Nanobody substitutions against a DUF928 domain-containing protein

The starting design is a 112-residue nanobody (VHH) that lies across several strands and neighbouring loops of a DUF928 domain-containing protein from Leptothoe kymatousa. Every structure and binding outcome described here is computed, not measured.

Target, possibly one domain of the full protein: MVQRYKTLCLLALIGGGFCIQEHATAQVTDQLTESTRVRDSLPADNWSFWPDDNDQPPQRTVSGASRGNCSADDLVALMPSSQYGMTSKSRPEVLVATAVESPRKALFSIQSTDDYYYETYVELPDTSGIVSLSLPPEAPELAADELYQWSLILMCNERLRPDSPALQGWIKTHPLENTLARASLDQATEYRNAHLWYDMISLLADLRIQEPNNQDVHDAWHSILDVTNLTDVANEPILN

Starting nanobody: EVQLVESGGGLVQAGGSLRLSCVASGIKSNIYVMAWYRQPPGNERDWVATISLTGTYYADSVKGRFTVSRDNAKNTLYLQMNSLEPEDTATYYCWDFPRNIWGQGTLVTVSS

Backbone model:
């Protein structure tokens, strides 16, 4: 019914075009006032599907047979159930939740079917929390529009065994045009809408650090982890 | 299409040496993380050695006696076995981590 009130605006201008602009401005204003208490429900969507039917991941099993006193039960990759995500970045961040009793060393690697391979040893913290793993500056950058597999193999007793517990996931690089320039929930929404899992989840983690008392950030973070069945790690601190 | 083929097994006297090879075929990219396992008669597979791009790792029972290496130009993994003991008698397998594939194995018998 607010629309009928704007009929008066059309008659007053006779030229027509200016009433349309005032009409559009009023609609934008009404939308902004309507949303004063609305949580950003960033989520919440079907991350379980493969974003491009032409880019199916290779069939691979996770090496996870436990040997001795070493287990992957204490490590969780912050990934959708598909273990697949996209990124617009040439050095995406992979988030992993760790526990106090996790082994302190692991091998982080990224590879493609086309000759890309990089590996680096990482030290995992001795406290529970979420850590970010990424390619160091000396590593070659990931090329655009390519499929990569990352792996994190635990070094139980400081040994690399391929049957050691491991996490893995898939990265599809995809450039994003017209991105917002600043860290915000609006930018995280843009990443979500573009299916850029790695960009979105790392941005939300950064916002948790920078704005620890922001309820909208808290709600967005928990919402995305709930719909991806990661609720058990949603309250873990982001570690440096 | 990717296959791993071990060779170089055989009968050897205790204290002797043997070199195993594992040739990977049907691979578009290089071999990066690979391992040797062994299965003694009547027992489960045991890890022997791992090689990554930047490191090598050994089970305690073979450390100092065995050396894992590779030739990426030939897509070949090697296991140099020195100071062999009767307890080293097993079928030796190579394994490729990212692809989770095994070779068919090569039998090593160490006589006392």
């Amino acid at each position: 019914m607010v629309q009928r009130y704007k009929t008066l605006c059309l008659l007053a201008l006779i030229g027509g075009g200016f009433c349309i602009q005032e009409h559009a401005t009023a609609q934008v204003t009404d939308q902004l006032t309507e949303s004063t208490r609305v949580r950003d429900s960033l989520p919440a969507d079907n991350w379980s599907f493969w974003p491009d039917d032409n880019d199916q991941p290779p069939q691979r099993t996770v090496s996870g047979a436990s040997r001795g006193n070493c287990s992957a039960d204490d490590l969780v990759a912050l990934m959708p159930s598909s273990q697949y995500g996209m990124t617009s970045k040439s050095r995406p961040e992979v988030l992993v939740a760790t526990a106090v009793e996790s082994p302190r060393k692991a091998l982080f690697s990224i590879q493609s079917t086309d000759d890309y391979y990089y590996e680096t040893y990482v030290e995992l913290p001795d406290t529970s929390g979420i850590v970010s793993l990424s390619l160091p500056p000396e590593a070659p950058e990931l090329a655009a529009d390519e499929l990569y597999q990352w792996s994190l193999i635990l070094m139980c007793n400081e040994r690399l065994r391929p049957d050691s517990p491991a996490l893995q996931g898939w990265i599809k690089t995809h450039p994003l045009e017209n991105t917002l320039a600043r860290a915000s929930l609006d930018q995280a929404t843009e990443y979500r809408n573009a299916h850029l899992w790695y960009d979105m989840i790392s941005l939300l983690a950064d916002l948790r650090i920078q704005e620890p008392n922001n309820q909208d950030v808290h709600d967005a973070w928990h919402s995305i982890l709930d719909v991806t069945n990661l609720t058990d790690v949603a309250n873990e601190p982001i570690l440096n | 299409e990717v296959q791993l083929v071990e060779s170089g097994g055989g009968l050897v006297q205790a204290g002797g040496s043997l070199r195993l090879s594992c040739v990977a075929s049907g691979i578009k990219s290089n071999i990066y993380v690979m391992a040797w396992y062994r299965q003694p008669p009547g027992n489960e597979r045991d890890w022997v050695a791992t090689i990554s791009l930047t490191g090598t790792y050994y089970a305690d029972s073979v450390k100092g006696r065995f050396t894992v290496s590779r030739d990426n130009a030939k897509n070949t993994l090697y296991l140099q076995m020195n100071s062999l003991e009767p307890e080293d008698t097993a079928t030796y397998y190579c394994w490729d981590f990212p692809r989770n594939i095994w070779g068919q194995g090569t039998l090593v018998t160490v006589s006392s």

Numbering is sequential along each chain and follows no antibody scheme. CDR2 sits on a target strand, where binder S52, L53, T54 and Y57 form hydrogen bonds with target E119 or Y121. In CDR1, Y32 rests against target Y117. In CDR3, W95 and F97 meet target P162, and P98 meets target Q111. The framework also takes part: its W47 lies against target R159 and R161, its D60 forms a salt bridge with target R159, and its Y37 bonds to the backbone of target D163. This is the first baseline, meaning the best design so far, and all substitutions are in the binder.

The first design makes V33->I, S52->T and N100->D. V33 only grazes the target, S52 hydrogen-bonds to target E119 and Y121, and N100 brushes target T61. The design ranks better and becomes the baseline. T52 keeps the bond to target E119 and adds contact with target L107, while binder F97 gains target A166 and Q168. I33 and D100 touch only lightly. Threonine's extra methyl may suit the nearby leucine, though its effect is not isolated.

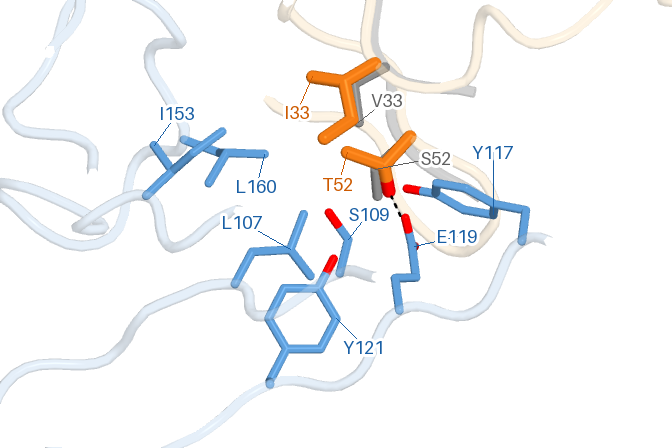
S52->T and V33->I, with old side chains in gray, new ones in orange, and target residues including L107, Y117 and E119 in blue. Dashes in these pictures mark polar contacts in a single prediction; only those that persist from model to model count as bonds in the text.

Next come Y32->F, Y57->G and W95->T. Y32 contacts target Y117, Y57 bonds to target Y121 and lies against M155 and L160, and W95 covers target P162 and D163. The modelled interface deteriorates sharply, so the baseline stays. F32 keeps its partner, but G57 and T95 make no lasting contact and the pose shifts. Removing two large aromatic side chains is the likely cost.

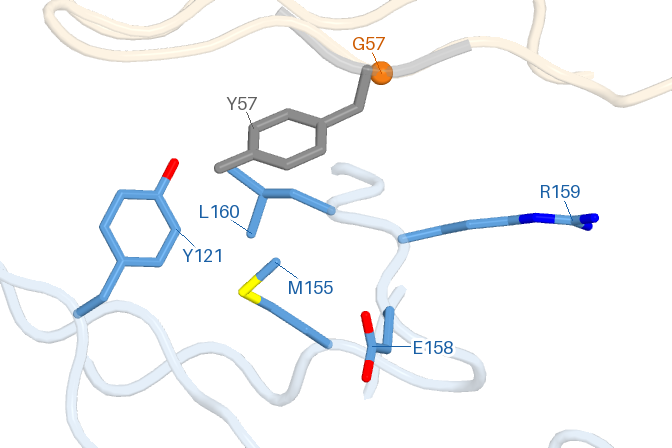
Y57->G beside target Y121, M155 and L160.

Another design combines K28->R, T52->D and G55->N. T52 contacts target L107 and E119, while K28 skims target T113 and D114, and G55 skims target E119 and Y121. It ranks far worse and is dropped. No reliable pose emerges, so new contacts cannot be read. An aspartate beside target E119 would plausibly be repelled.

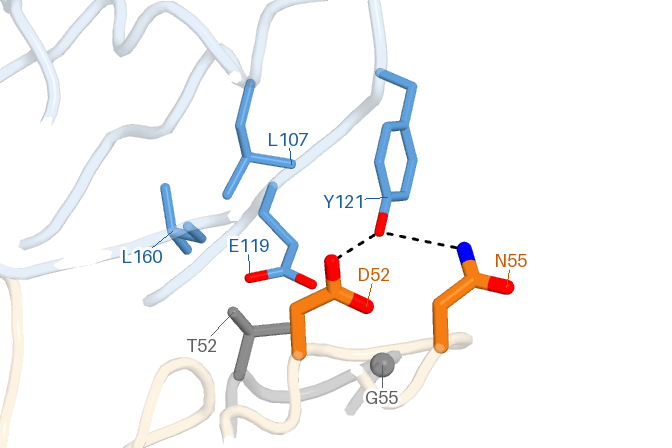
T52->D and G55->N near target L107, E119 and Y121.

I33->D, L53->K and W95->N follow. I33 sits loosely by a largely nonpolar patch, L53 lies against target Y117 and E119, and W95 covers target P162 and D163. This design ranks worse and is not kept. In a shifted pose, D33 bonds to target Y117 but sits close to the like charge of E119. K53 loses target Y117, and N95 scarcely reaches target P162. Repulsion and lost packing could both contribute.

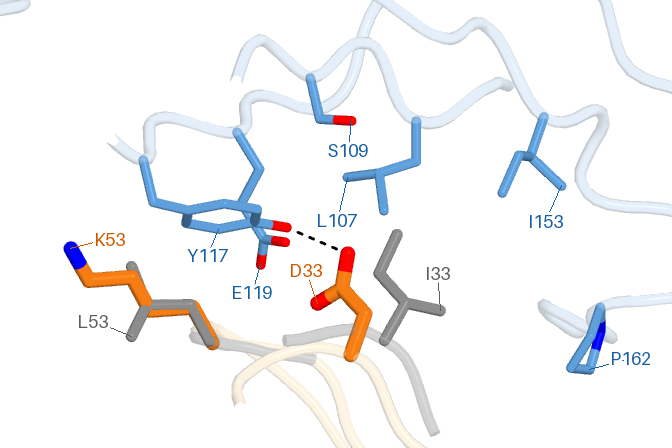
I33->D and L53->K with target Y117, E119 and I153.

The next substitutions are N30->H, Y57->F and P98->I. N30 and P98 have only glancing contacts, whereas Y57 hydrogen-bonds to target Y121. The ranking is about the same, and the baseline is retained. F57 loses that bond but still lies against target Y121, M155 and L160, and I98 reaches target Q111 and Y117. The ring at 57 may matter more than its hydroxyl, although gains elsewhere could mask a loss.

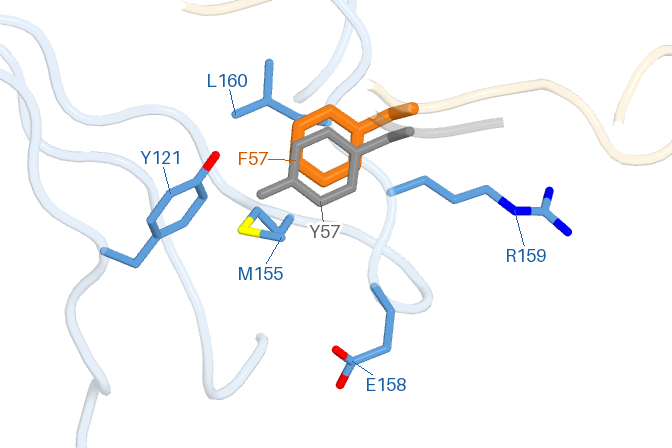
Y57->F among target Y121, M155, R159 and L160.

L53->E, F97->H and P98->F are then made together. L53 contacts target Y117 and E119, F97 lies against target S151, I153, P162, A166 and Q168, and P98 brushes target Q111, Q149 and Q168. The modelled interface improves, and all three carry forward. E53 keeps the leucine's contacts. H97 stays on target I153 and hydrogen-bonds to R60, S151 and Q168 there, while F98 spreads over target S109, Q111, Q149, W150 and S151. Histidine probably suits these polar neighbours, and phenylalanine covers surface that proline hardly reaches.

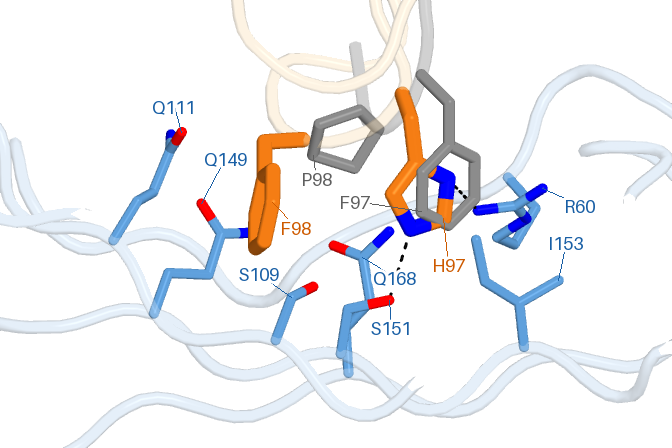
F97->H and P98->F with target R60, Q111, Q149, S151 and Q168.

The following design has G55->E, H97->S and F98->Y. G55 has no stable contact, H97 makes the hydrogen bonds just described, and F98 covers the strands around target Q111 and Q149. It ranks far worse, leaving the baseline in place. S97 loses hold of the target, Y98 contacts target Q111, T113 and Q149, and E55 meets target Y121. Losing the histidine's bonds and packing is a likely cause.

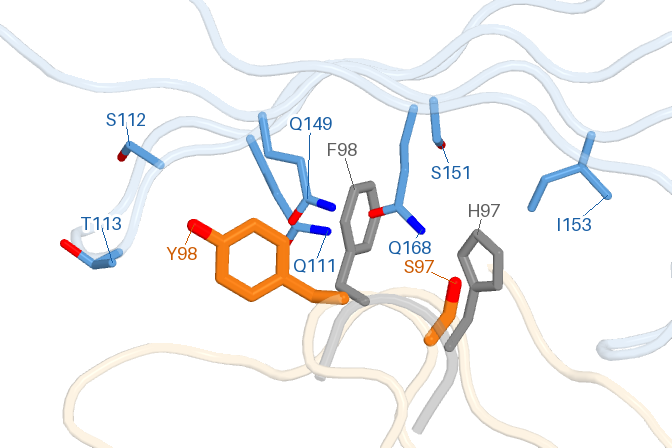
F98->Y and H97->S near target Q111, Q149, I153 and Q168.

R99->Y is made alone, replacing an arginine that grazes target Q111. The result ranks better and is the new baseline. Y99 merely brushes target T113, so its own contacts do not explain the gain. Elsewhere, binder S29, N30 and Y32 engage target D115, the last two through hydrogen bonds, while binder I33 and F98 give up some packing. The benefit may be indirect, through the way the loops settle.

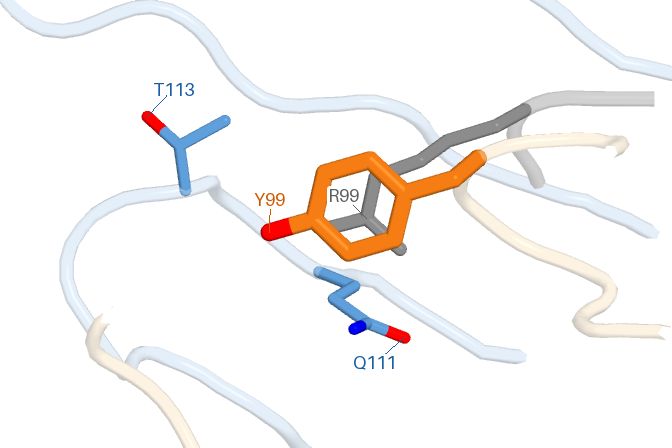
R99->Y beside target Q111 and T113.

T52->R, also alone, replaces a threonine that hydrogen-bonds to target E119. The design ranks far worse and is discarded, with no dependable pose predicted. Although arginine complements the glutamate's charge, it is probably too large for a site that accommodates serine and threonine.

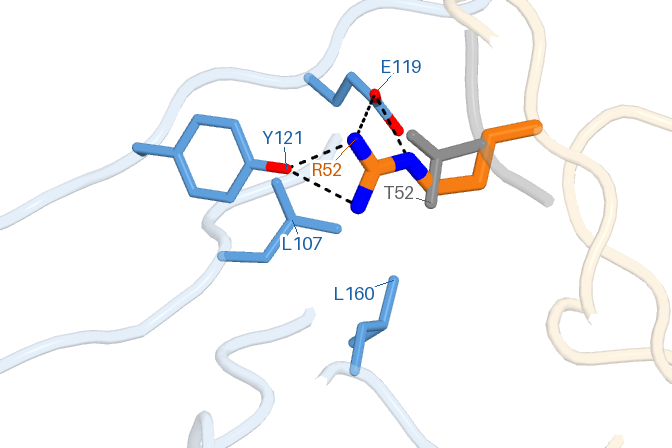
T52->R with target L107, E119, Y121 and L160.

Y32->V, I33->V and W95->L come next. Y32 bonds to target D115 and contacts Q111 and Y117, I33 also touches target Y117, and W95 lies on target V62 and P162. The modelled interface deteriorates, and the baseline holds. Both valines keep target Y117 and L95 keeps target P162, but CDR1 lets go of target D115. The smaller side chains seem to preserve only part of the fit.

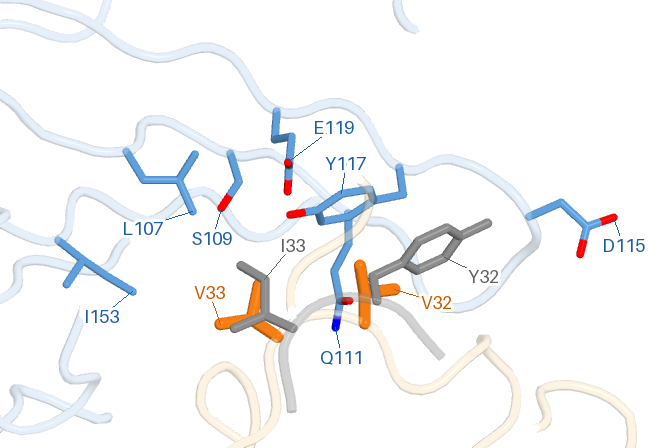
Y32->V and I33->V near target Q111, D115 and Y117.

Another set is S29->H, Y32->K and Y57->M. S29 and Y32 both contact target D115, and Y57 bonds to target Y121. This ranks far worse and is set aside. H29 makes only faint contact, K32 retains just target Y117, and M57 keeps the loop packing but loses target Y121. A weaker hold on target D115 and the missing ring at 57 may both matter.

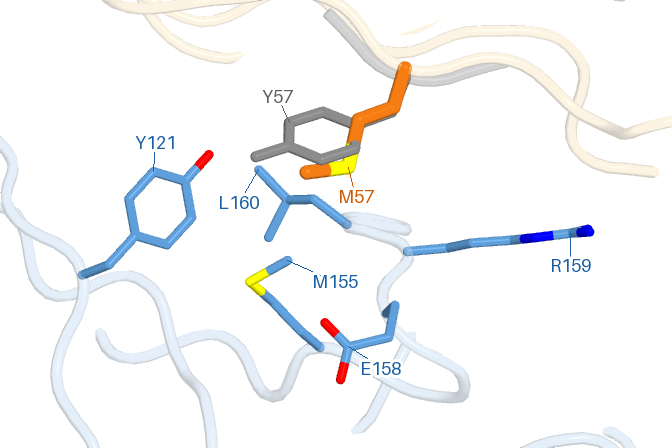
Y57->M beside target Y121, M155, R159 and L160.

Y32->Q, T54->D and D100->S alter all three CDRs. Y32 bonds to target D115 and T54 to target E119. In this baseline, D100 forms a salt bridge with target R60 and hydrogen-bonds to target T61. The modelled interface deteriorates greatly, and none is kept. Q32 holds only target Y117, while D54 and S100 hardly reach the target. Polar contacts are lost at every site, and D54 may also be repelled by target E119.

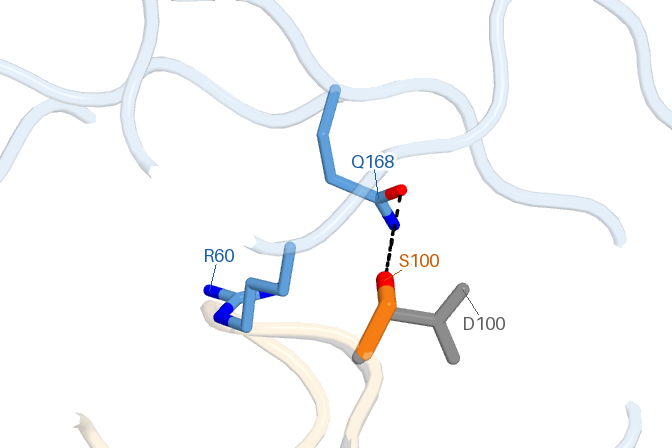
D100->S near target R60 and Q168, with the old binder laid onto the new pose.

The next design carries E53->H, G55->L and D100->S. E53 contacts target Y117 and E119, G55 has no regular partner, and D100 holds target R60 and T61. It ranks worse, so the baseline is unchanged. H53 keeps the same contacts and L55 reaches target Y121. S100 still touches target R60 but lacks the salt bridge and hydrogen bonds, which seems the likeliest cost.

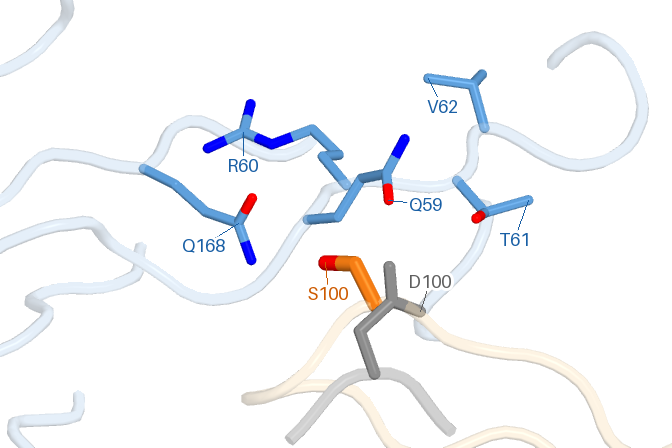
D100->S with target Q59, R60, T61 and V62.

Y32->A, E53->P and F98->L are also combined. Y32 contacts target Q111, D115 and Y117, E53 has a backbone hydrogen bond with target E119, and F98 lies on target Q111, S112, T113, Q149 and W170. The design ranks far worse and is not adopted. A32 and P53 keep only target Y117, L98 loses target S112 and W170, and binder T54 loses its backbone bond to target E119. Proline lacks an amide hydrogen and restricts the backbone, so it may disrupt this pairing, on top of the loss of two rings.

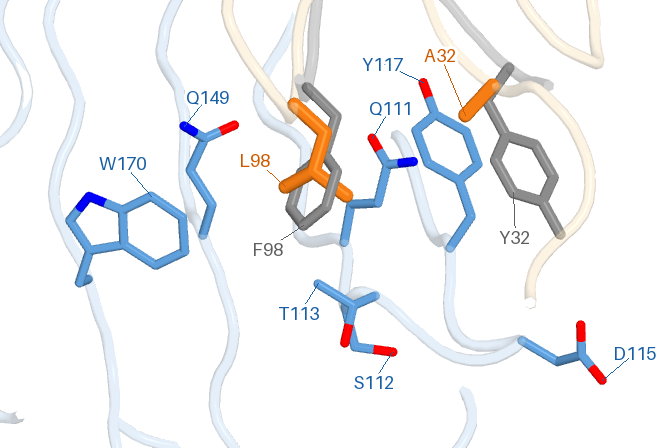
F98->L and Y32->A with target Q111, D115, Y117, Q149 and W170.

The best design overall is the one completed by R99->Y, which also carries V33->I, S52->T, L53->E, F97->H, P98->F and N100->D. It ranks far better than the start, and its interface is predicted with confidence.

Final nanobody: EVQLVESGGGLVQAGGSLRLSCVASGIKSNIYIMAWYRQPPGNERDWVATITETGTYYADSVKGRFTVSRDNAKNTLYLQMNSLEPEDTATYYCWDHFYDIWGQGTLVTVSS

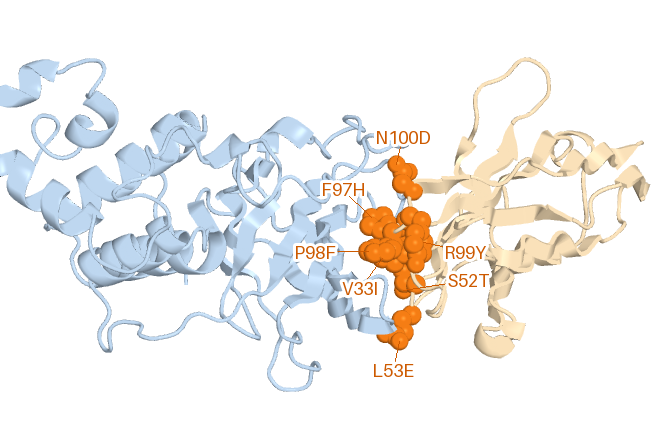
The final complex, with the target in pale blue, the binder in pale orange and side chains that differ from the start as orange spheres.

The predictions favor a binder that meets target E119 with small hydroxyl side chains at 52 and 54 and with backbone hydrogen bonds at 53 and 54. They favor aromatics around that centre: tyrosine at 32 for target D115 and Y117, tyrosine or phenylalanine at 57 for target Y121, M155 and L160, tryptophan at 95 for target P162, and phenylalanine at 98 for target Q111 and Q149. Histidine at 97 and aspartate at 100 suit the area around target R60, and tyrosine is preferred to arginine at 99. The framework contacts with target R159 and R161 persist but are never varied.

The predictions disfavor arginine at 52, aspartate near target E119 at 33, 52 or 54, proline at 53, and smaller replacements for the contacting rings. Acidic residues are not excluded everywhere, since glutamate is accommodated at 53. Only R99->Y and T52->R are tested alone, so the other preferences are inferred from combined substitutions.